# Ranking nanobody variants against a DUF2190 family protein

The target is a DUF2190 family protein from Pseudomonadota.

Target sequence: MKNFVQHGATVTVTAPEDVLSGDGVLVGSLFGVSASDATAGAEVEVVTQGVFDITKSTSAFTQGQKVYWAAASKNVTGTASGNILIGVAVAAAASGDATARVRLNGSF

Starting nanobody, numbered sequentially along the chain: QLQLVESGGGLVQAGGSMRLSCAASGSVAQAYMGWHRQAPGKQRELVAAIRGVDLVKDDSVKGRFTISRDNTKNTVYLQMNSLKVEDTAVYYCARWDLAYRRWTYWGQGTQVTVSS

Structure prediction before any mutation:
């Protein structure tokens, strides 16, 4: 194939802010989990597919529920309004849990 | 192995402010750290959490509490403003264990008492 560039599971973006490996990163409509540490303005690879433990809001999640990225809070929430759908919770998470286990949908 | 020591608690009047500190024996720079509280007769609840430079805010305290950290001192802070009598509790610092998906490495707790 002469027009193949790369697998789309991992893409390079300009970090919109300082990020650590494992952080959720949103650039426009593109969401992924950062593969490395980067300072704002540096290039960083983000993983757009897979299952990740991601920082969650204080609400409880049920297995299979839709989850959304809240850019202002930099966490995963169950609230759709004002937030970007990123996938589903693959396990229940209690309200007091720091992370939720999320399968990224890979769709934007 | 990791040790967490809370400090800064005490008696404060309603409407007042207080800053709690959690000194860690190791790095907290990339850790999920949280402040929890347990009021008499209530379950322990998460009030704020932080990872890296990102701030995770808990809705139960509605912007009155701010978590922060100083990675050069391996210390996590909880700034509590506009304190209310219902904020009276023992406050605990803890680290989330990503592998076991639970809060582990608890401090001893520090008492915060808010008087009317």
């Amino acid at each position: 194939m002469k027009n193949f560039v790369q697998h789309g599971a991992t893409v390079t973006v300009t970090a919109p802010e300082d990020v650590l490996s494992g952080d959720g990163v949103l650039v426009g409509s593109l969401f992924g989990v950062s593969a490395s540490d980067a300072t704002a303005g540096a290039e960083v690879e983000v993983v757009t597919q897979g299952v990740f433990d991601i920082t969650k809001s204080t609400s409880a999640f049920t297995q299979g529920q839709k989850v959304y990225w809240a850019a202002a809070s930099k966490n995963v929430t169950g609230t759709a309004s004002g937030n970007i759908l990123i996938g589903v919770a693959v396990a229940a998470a209690a309200s007091g849990d720091a992370t939720a286990r999320v399968r990224l949908n890979g769709s934007f | 192995q990791l040790q967490l020591v809370e400090s800064g608690g005490g008696l404060v009047q309603a409407g007042g402010s207080m800053r709690l500190s959690c000194a860690a024996s190791g790095s907290v720079a990339q850790a999920y750290m949280g402040w929890h509280r347990q009021a008499p007769g209530k379950q322990r609840e998460l009030v704020a959490a932080i990872r890296g430079v990102d701030l995770v805010k808990d809705d139960s305290v509605k912007g009155r509490f701010t978590i922060s950290r100083d990675n050069t001192k391996n210390t996590v802070y909880l700034q509590m403003n506009s304190l209310k009598v219902e904020d009276t509790a023992v406050y605990y610092c803890a680290r989330w264990d990503l592998a076991y998906r639970r809060w582990t490495y608890w401090g001893q707790g520090t008492q915060v008492t808010v008087s009317s």

All structures and binding effects described here are computed rather than measured.

## Candidate 1: R101S

Binder Arg101, in CDR3, rests against the target's own Arg101, bringing like charges together. The R101S variant is predicted to be about as good a binder as the starting design, which remains the current lead.

Serine scarcely reaches the target arginine. Relief from repulsion may offset the lost packing, or the original contact may simply contribute little.

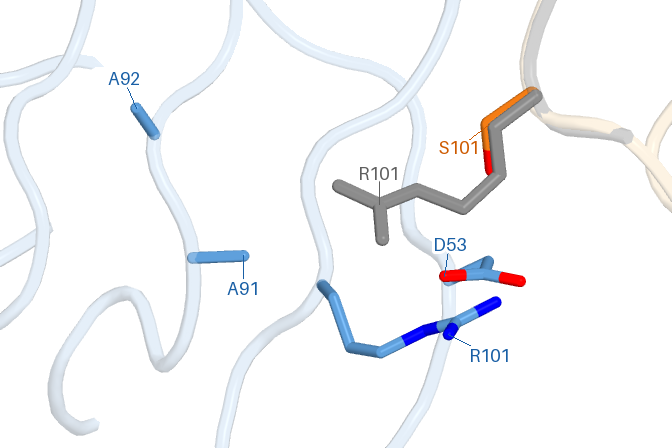
R101S beside target Asp53 and Arg101, with the old side chain in gray, the new one in orange and target residues in blue. Only one of the repeated predictions is pictured each time, with dashes for its possible hydrogen bonds; the text counts only contacts that most of the models share.

## Candidate 2: W96H

Trp96, also in CDR3, lies against target Asp97 and Ala98 and hydrogen-bonds to target Thr99. Relative to the current lead, W96H is predicted to bind far worse.

No reliable bound arrangement emerges. Histidine is aromatic and can form hydrogen bonds, but its smaller ring probably lacks the reach and surface of the indole.

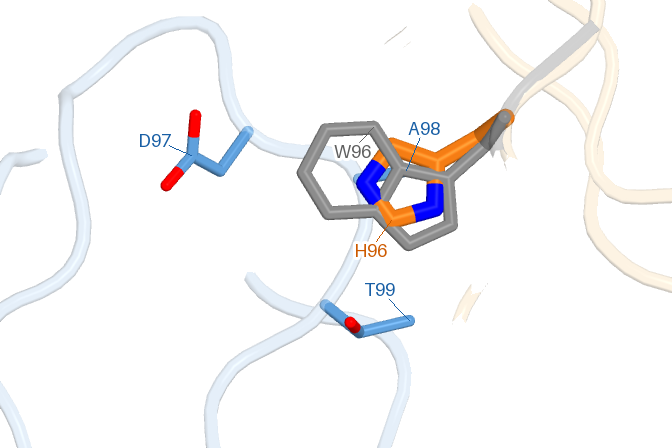
W96H laid onto the lead's pose, beside target Asp97, Ala98 and Thr99.

## Candidate 3: W103M

Binder Trp103 hydrogen-bonds to the backbone of target Gly96 and covers target Ala98. Predicted binding after W103M is much worse than that of the current lead.

The variant cannot be placed on the target with confidence. Methionine is hydrophobic, but has neither a flat ring nor a side-chain hydrogen-bond donor, and either omission could matter.

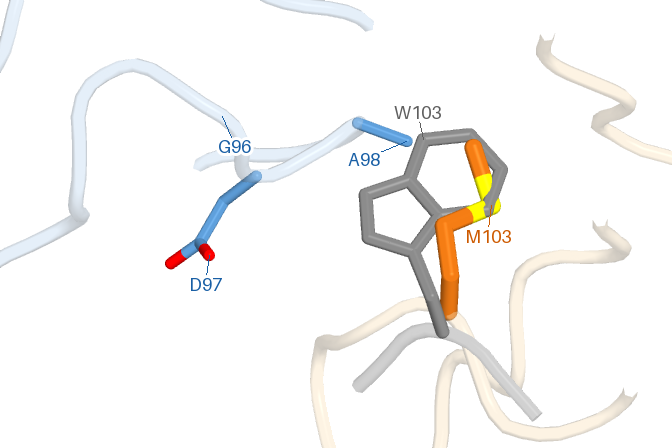
W103M superimposed on the lead's pose, with target Gly96, Asp97 and Ala98.

## Candidate 4: R101E

This mutation reverses the charge of binder Arg101, which touches target Arg101. The R101E form is expected to grip the target far less tightly than the current lead.

Pairing opposite charges looks attractive, yet no dependable complex is obtained. Target Asp53 is also nearby and may repel a glutamate while tolerating the neutral serine of candidate 1. A charge has to suit its whole neighborhood.

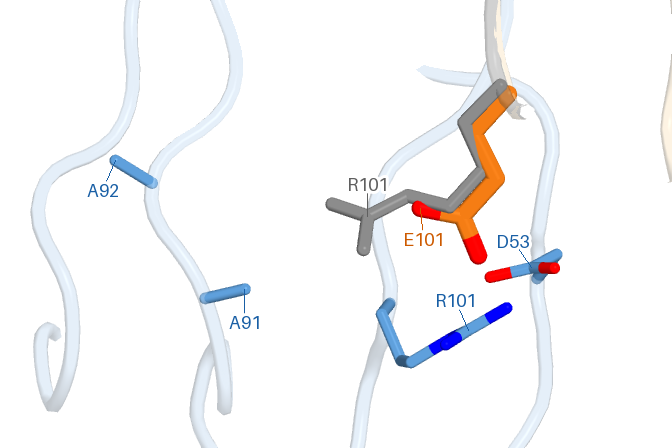
R101E laid onto the lead's pose, near target Asp53 and Arg101.

## Candidate 5: Y32R

Tyr32, in CDR1, sits against target Thr55, Ala98 and Thr99. Swapping in Y32R is predicted to leave the nanobody about as good a binder, and the lead is unchanged.

The modelled binder, however, sits differently. Its Arg32 forms a salt bridge with target Glu17, hydrogen-bonds to the target backbone at Ala71 and Ala72, and touches target Lys74 despite their like charges. The tie therefore does not show that arginine can do the tyrosine's job.

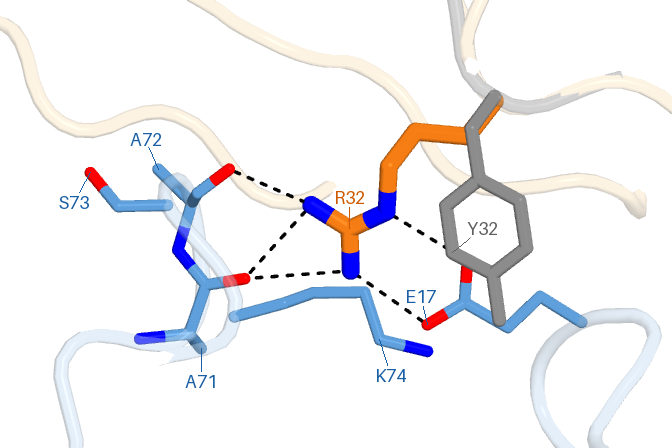
Y32R with the earlier binder laid onto the new pose, near target Glu17, Ala71, Ala72 and Lys74.

## Candidate 6: D54R

Asp54, in CDR2, touches target Lys74 but lies close to the target's acidic Glu17 and Asp23. The D54R variant is predicted to be a better binder and becomes the current lead.

Arg54 forms salt bridges with those acids, hydrogen-bonds to the backbone of target Gly24, and packs against target Asp23, Thr55 and Lys74. Turning repulsion into attraction at the acidic patch probably outweighs the cost of approaching the lysine's positive charge.

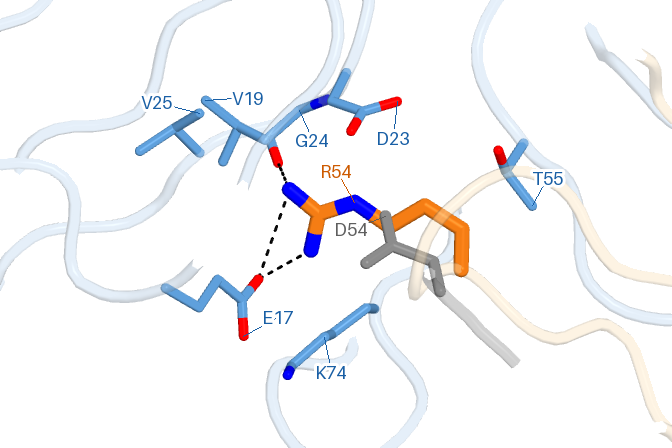
D54R among target Glu17, Asp23, Gly24, Thr55 and Lys74.

## Candidate 7: R101K

Here binder Arg101, still against target Arg101, is exchanged for lysine. Relative to the current lead, R101K is expected to bind worse, so the arginine stays.

Lys101 gains a salt bridge with target Asp53 while remaining near the target arginine, and binder Leu98 gains contact with target Thr99. However, binder Tyr32 loses the hydrogen bond it makes to target Thr55 in the lead. That loss may contribute, but the contacts do not clearly explain why lysine fares worse than serine did.

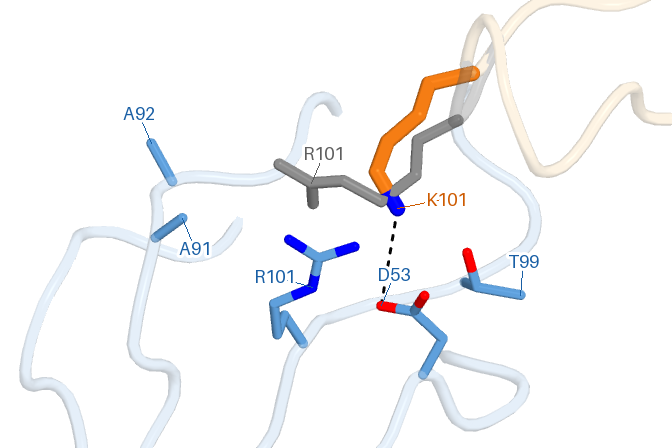
R101K near target Asp53, Thr99 and Arg101.

## Candidate 8: R54N+W96H

Binder Arg54 bridges target Glu17 and Asp23, while binder Trp96 lies along the target from Asp97 to Thr99. Computed binding after R54N+W96H is far worse than that of the current lead.

The modelled complex is too uncertain to interpret. Neutral asparagine cannot keep the salt bridges, but W96H was already very damaging alone, so the share due to R54N is unknown.

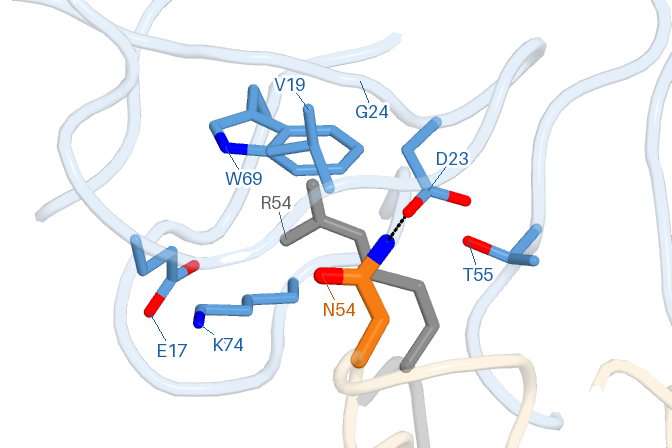
R54N with target Glu17, Asp23, Gly24 and Lys74.

## Candidate 9: W103V

Valine replaces binder Trp103, the partner of target Ala98 and the backbone of target Gly96. The W103V form is predicted to hold the target much less tightly than the current lead.

Again there is no trustworthy pose. With both a flexible and a branched hydrophobic replacement faring badly, the position appears to need the indole's size, shape or hydrogen bond.

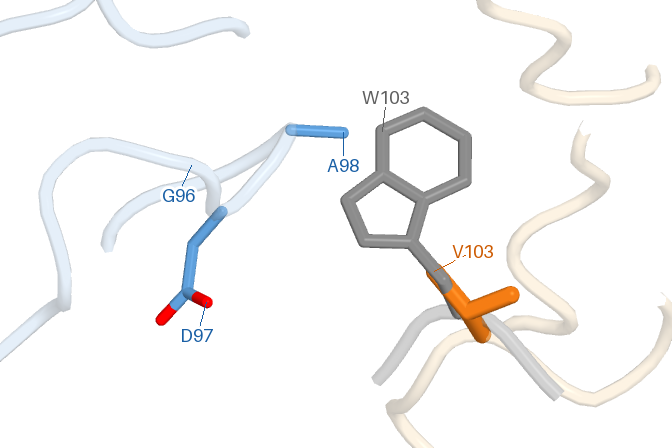
W103V laid onto the lead's pose, beside target Gly96, Asp97 and Ala98.

## Candidate 10: Q30K

Gln30, in CDR1, leans on target Leu20. Swapping in Q30K is predicted to make the nanobody a stronger binder, and the mutation joins D54R in the current lead.

Lys30 keeps the leucine contact and adds a salt bridge with target Asp37. Lysine probably suits this spot because it offers a hydrocarbon stem for packing and a charged tip for the acid. Elsewhere, binder Val53 now touches target Asp18, and binder Arg101 pairs with target Asp53.

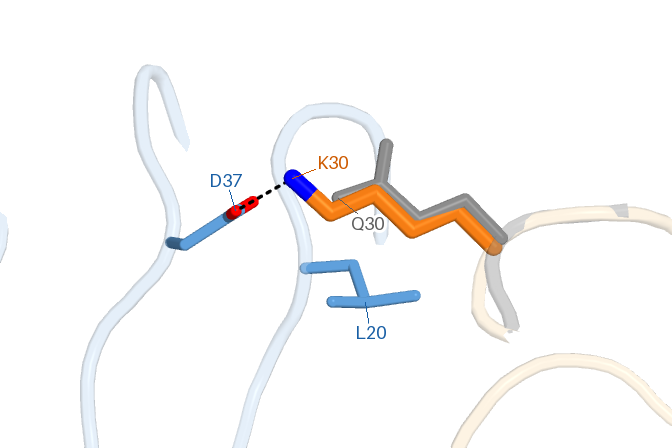
Q30K beside target Leu20 and Asp37.

## Candidate 11: V53T+K57R

In CDR2, Val53 rests on target Asp18, and Lys57 only grazes target Thr58. The V53T+K57R variant is predicted to be a far better binder than the current lead, and both mutations are carried forward.

Threonine resembles valine in shape but has a hydroxyl, and Thr53 hydrogen-bonds to the backbone of target Asp18. Arg57 remains marginal to the interface. Binder Val56 gains contact with target Asn75, while binder Arg101 loses its salt bridge with target Asp53. The new hydrogen bond is a plausible contributor, but neither mutation is tested alone, so the credit belongs to the pair.

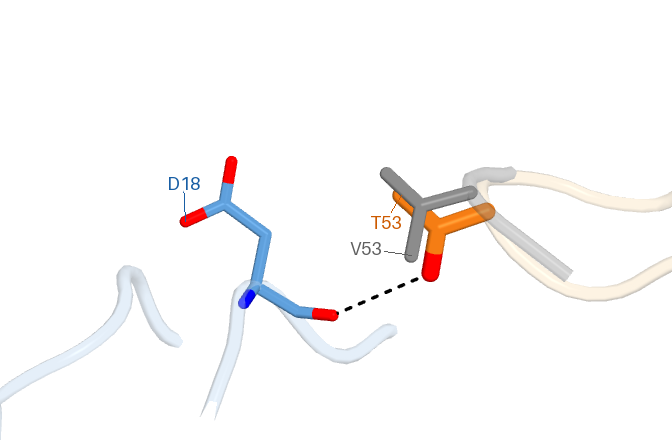
V53T beside target Asp18.

## Candidate 12: D58N+W96S

Binder Asp58 now only brushes target Thr58, whereas Trp96 retains its contacts with target Asp97, Ala98 and Thr99. Relative to the current lead, D58N+W96S is computed to bind far worse.

Asn58 is just as peripheral, and Ser96 hardly reaches target Ala98. Binder Tyr32 loses its hydrogen bond to target Thr55 and its packing against Thr99, and framework Leu46 leaves target Gly96. A salt bridge from Arg54 to target Asp23 and a backbone hydrogen bond between binder Arg101 and target Ala98 appear but do not compensate. The missing indole is the likelier cause, although D58N is not tested separately.

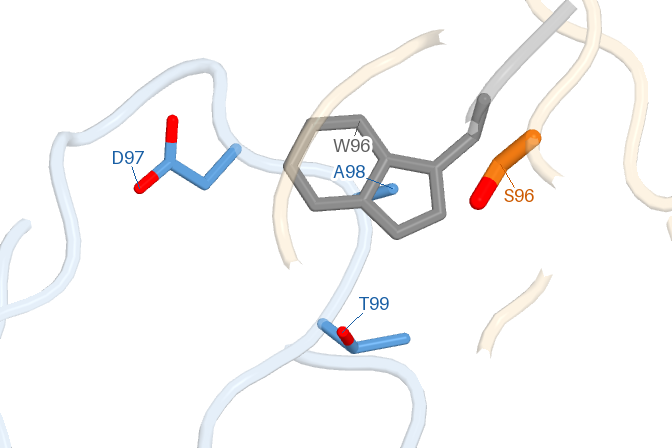
W96S with target Asp97, Ala98 and Thr99.

## Candidate 13: R54Y

In the current lead, Arg54 pairs with target Glu17, touches target Asp23 and Lys74, and hydrogen-bonds to the backbone of target Gly24. Predicted binding after R54Y is much worse.

Tyrosine preserves the packing and the backbone hydrogen bond and even reaches target Trp69, but the salt bridge is gone. Binder Thr53 also loses its bond to target Asp18, and Val56 its contact with target Asn75. Together with candidate 6, this suggests that filling the site is no substitute for positive charge.

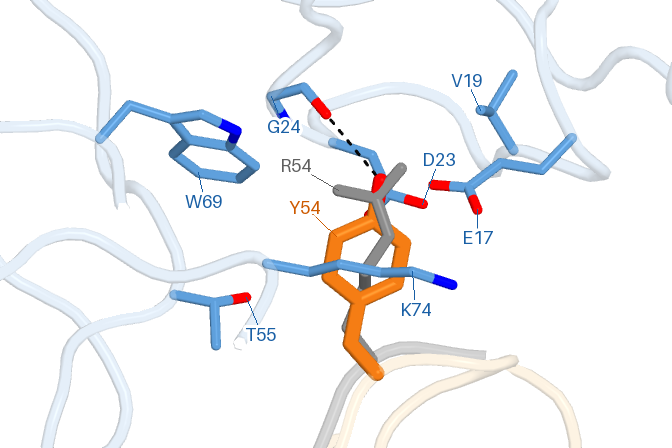
R54Y among target Glu17, Asp23, Gly24, Trp69 and Lys74.

## Candidate 14: A99G

Ala99, in CDR3, makes no persistent contact with the target. The A99G form is expected to grip about as tightly as the current lead, which is retained.

Glycine makes no lasting contact either. The missing methyl group and any added loop flexibility appear to matter little here.

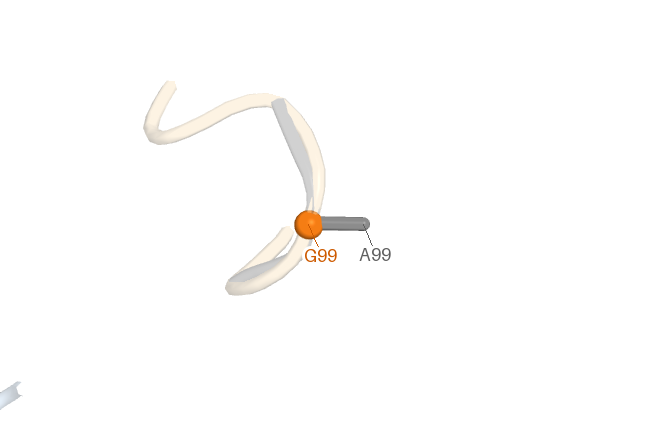
A99G, with no target residue near enough to be drawn.

## Candidate 15: T53S

Binder Thr53 hydrogen-bonds to the backbone of target Asp18. Swapping in T53S is predicted to give a roughly equal binder, and the lead keeps threonine.

Serine makes the same bond, which suggests that threonine's methyl group is dispensable. Since both residues carry a hydroxyl, this comparison does not test the value of the bond itself.

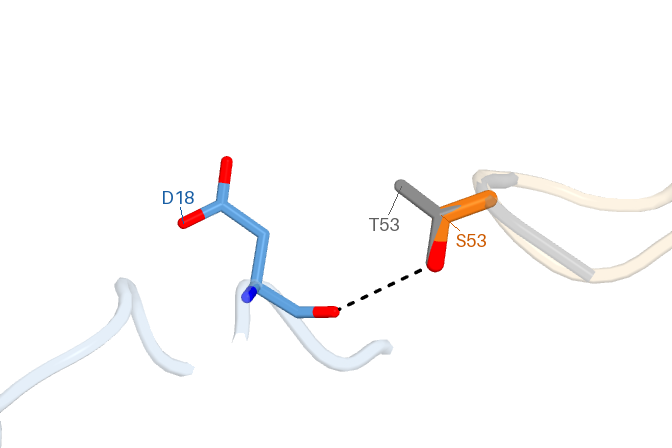
T53S beside target Asp18.

## Candidate 16: V56Q+W96H

Val56, in CDR2, nestles against target Thr58 and Asn75, and binder Trp96 meets target Asp97, Ala98 and Thr99. The V56Q+W96H variant is predicted to be a far poorer binder than the current lead.

It has no convincing bound pose, like every variant carrying His96. That mutation could account for the whole decline, so little can be concluded about glutamine at position 56.

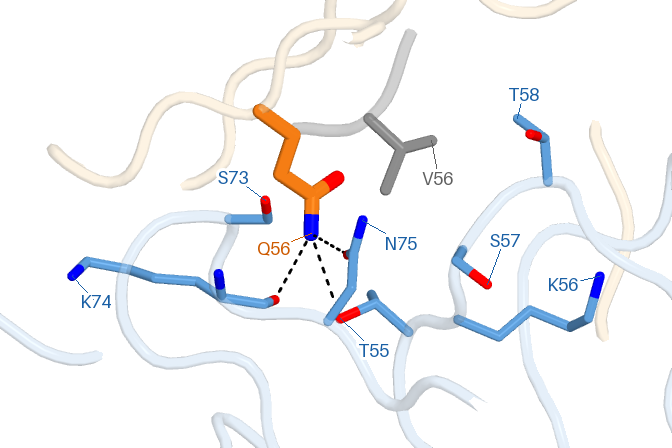
V56Q near target Thr55, Thr58 and Asn75.

## Candidate 17: W96T

This mutation changes only Trp96, with its packing against target Asp97 and Ala98 and its hydrogen bond to target Thr99. Relative to the current lead, W96T is predicted to bind far worse.

Thr96 makes only glancing contact with target Ala98, and the binder shifts. The losses at binder Tyr32 and Leu46 seen in candidate 12 recur, as do the gains at binder Arg54 and Arg101, and Asp58 hydrogen-bonds to target Thr58. The repeated pattern suggests that the tryptophan also helps seat its neighbors on the target.

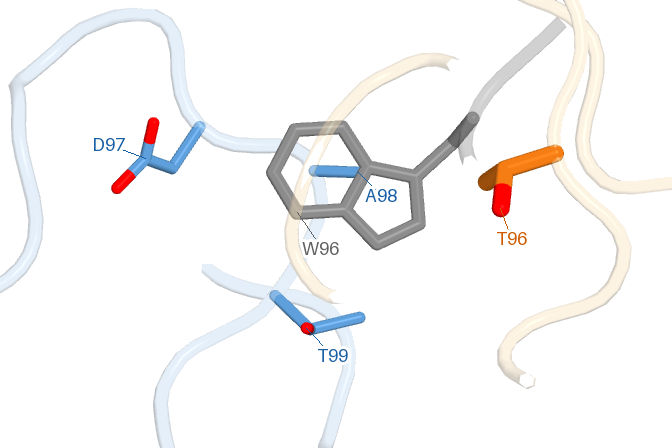
W96T with target Asp97, Ala98 and Thr99.

## Candidate 18: Y32N

Binder Tyr32 hydrogen-bonds to target Thr55 and packs against that residue, Ala98 and Thr99. Modelled binding after Y32N is far worse than that of the current lead.

No well-defined complex results. Asparagine is probably too short to span the tyrosine's site or to make the alternative contacts that arginine made in an earlier background.

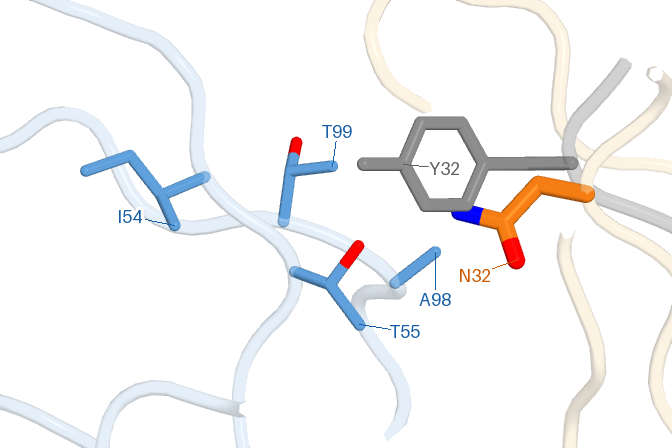
Y32N near target Thr55, Ala98 and Thr99.

## Candidate 19: A29S+L55A

Ala29, in CDR1, lightly touches target Leu20, and Leu55, in CDR2, skims target Ser73 and Asn75. The A29S+L55A form is predicted to grip about as tightly as the current lead and is not adopted.

Both new residues stay at the fringe of the interface. Binder Arg54 gains a salt bridge with target Asp23, while Lys30 loses contact with target Leu20 and Thr53 loses its bond to target Asp18. These changes may cancel, and they caution against attributing candidate 11's large gain to that hydrogen bond alone.

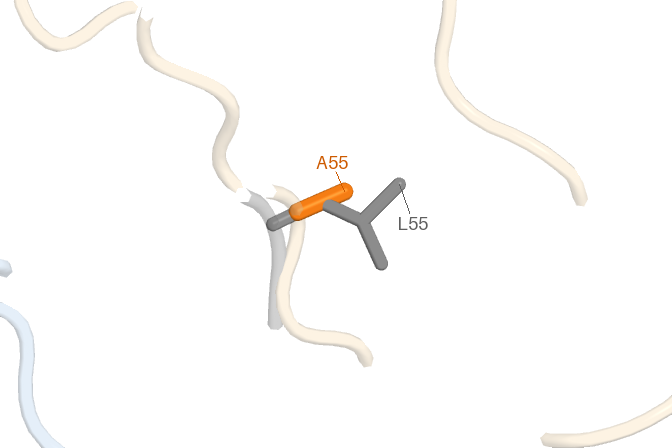
L55A, with no target residue close enough to be shown.

## The final design and what the target favors

The best design overall is candidate 11, which carries Q30K+V53T+D54R+K57R. It is predicted to bind far better than the starting nanobody, and its interface is modelled with confidence.

Final sequence: QLQLVESGGGLVQAGGSMRLSCAASGSVAKAYMGWHRQAPGKQRELVAAIRGTRLVRDDSVKGRFTISRDNTKNTVYLQMNSLKVEDTAVYYCARWDLAYRRWTYWGQGTQVTVSS

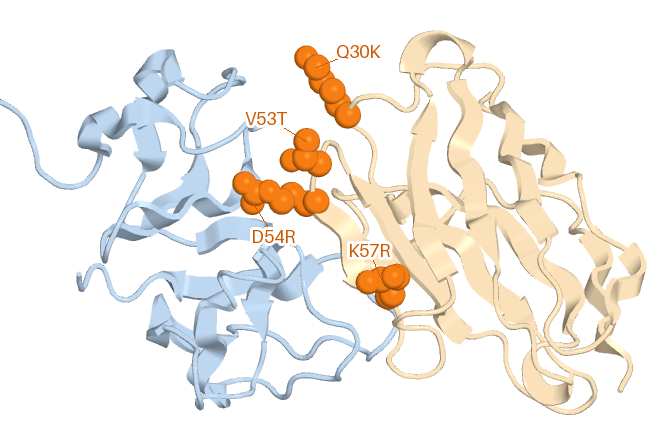
The whole final complex, with the target in pale blue, the binder in pale orange and side chains that differ from the start as orange spheres.

The predictions favor large aromatic side chains against the target stretch from Gly96 to Thr99. Binder Trp96 and Trp103 tolerate none of the replacements tried. Tyr32 extends this group to target Thr55, and framework Leu46 adds contact with target Gly96.

They also favor positive charge facing the target's acids: arginine at binder position 54 near Glu17 and Asp23, and lysine at position 30 near Asp37. Binder Arg51 pairs with target Asp23 as well, although it is never varied. A small hydroxyl-bearing residue at position 53, threonine or serine, is favored in combination with Arg57. Binder positions 29, 55 and 99 accept the small residues tried without benefit.

The changes to avoid, on these predictions, are smaller residues in place of either tryptophan, asparagine at binder position 32, aspartate or tyrosine at position 54, and glutamate or lysine at position 101.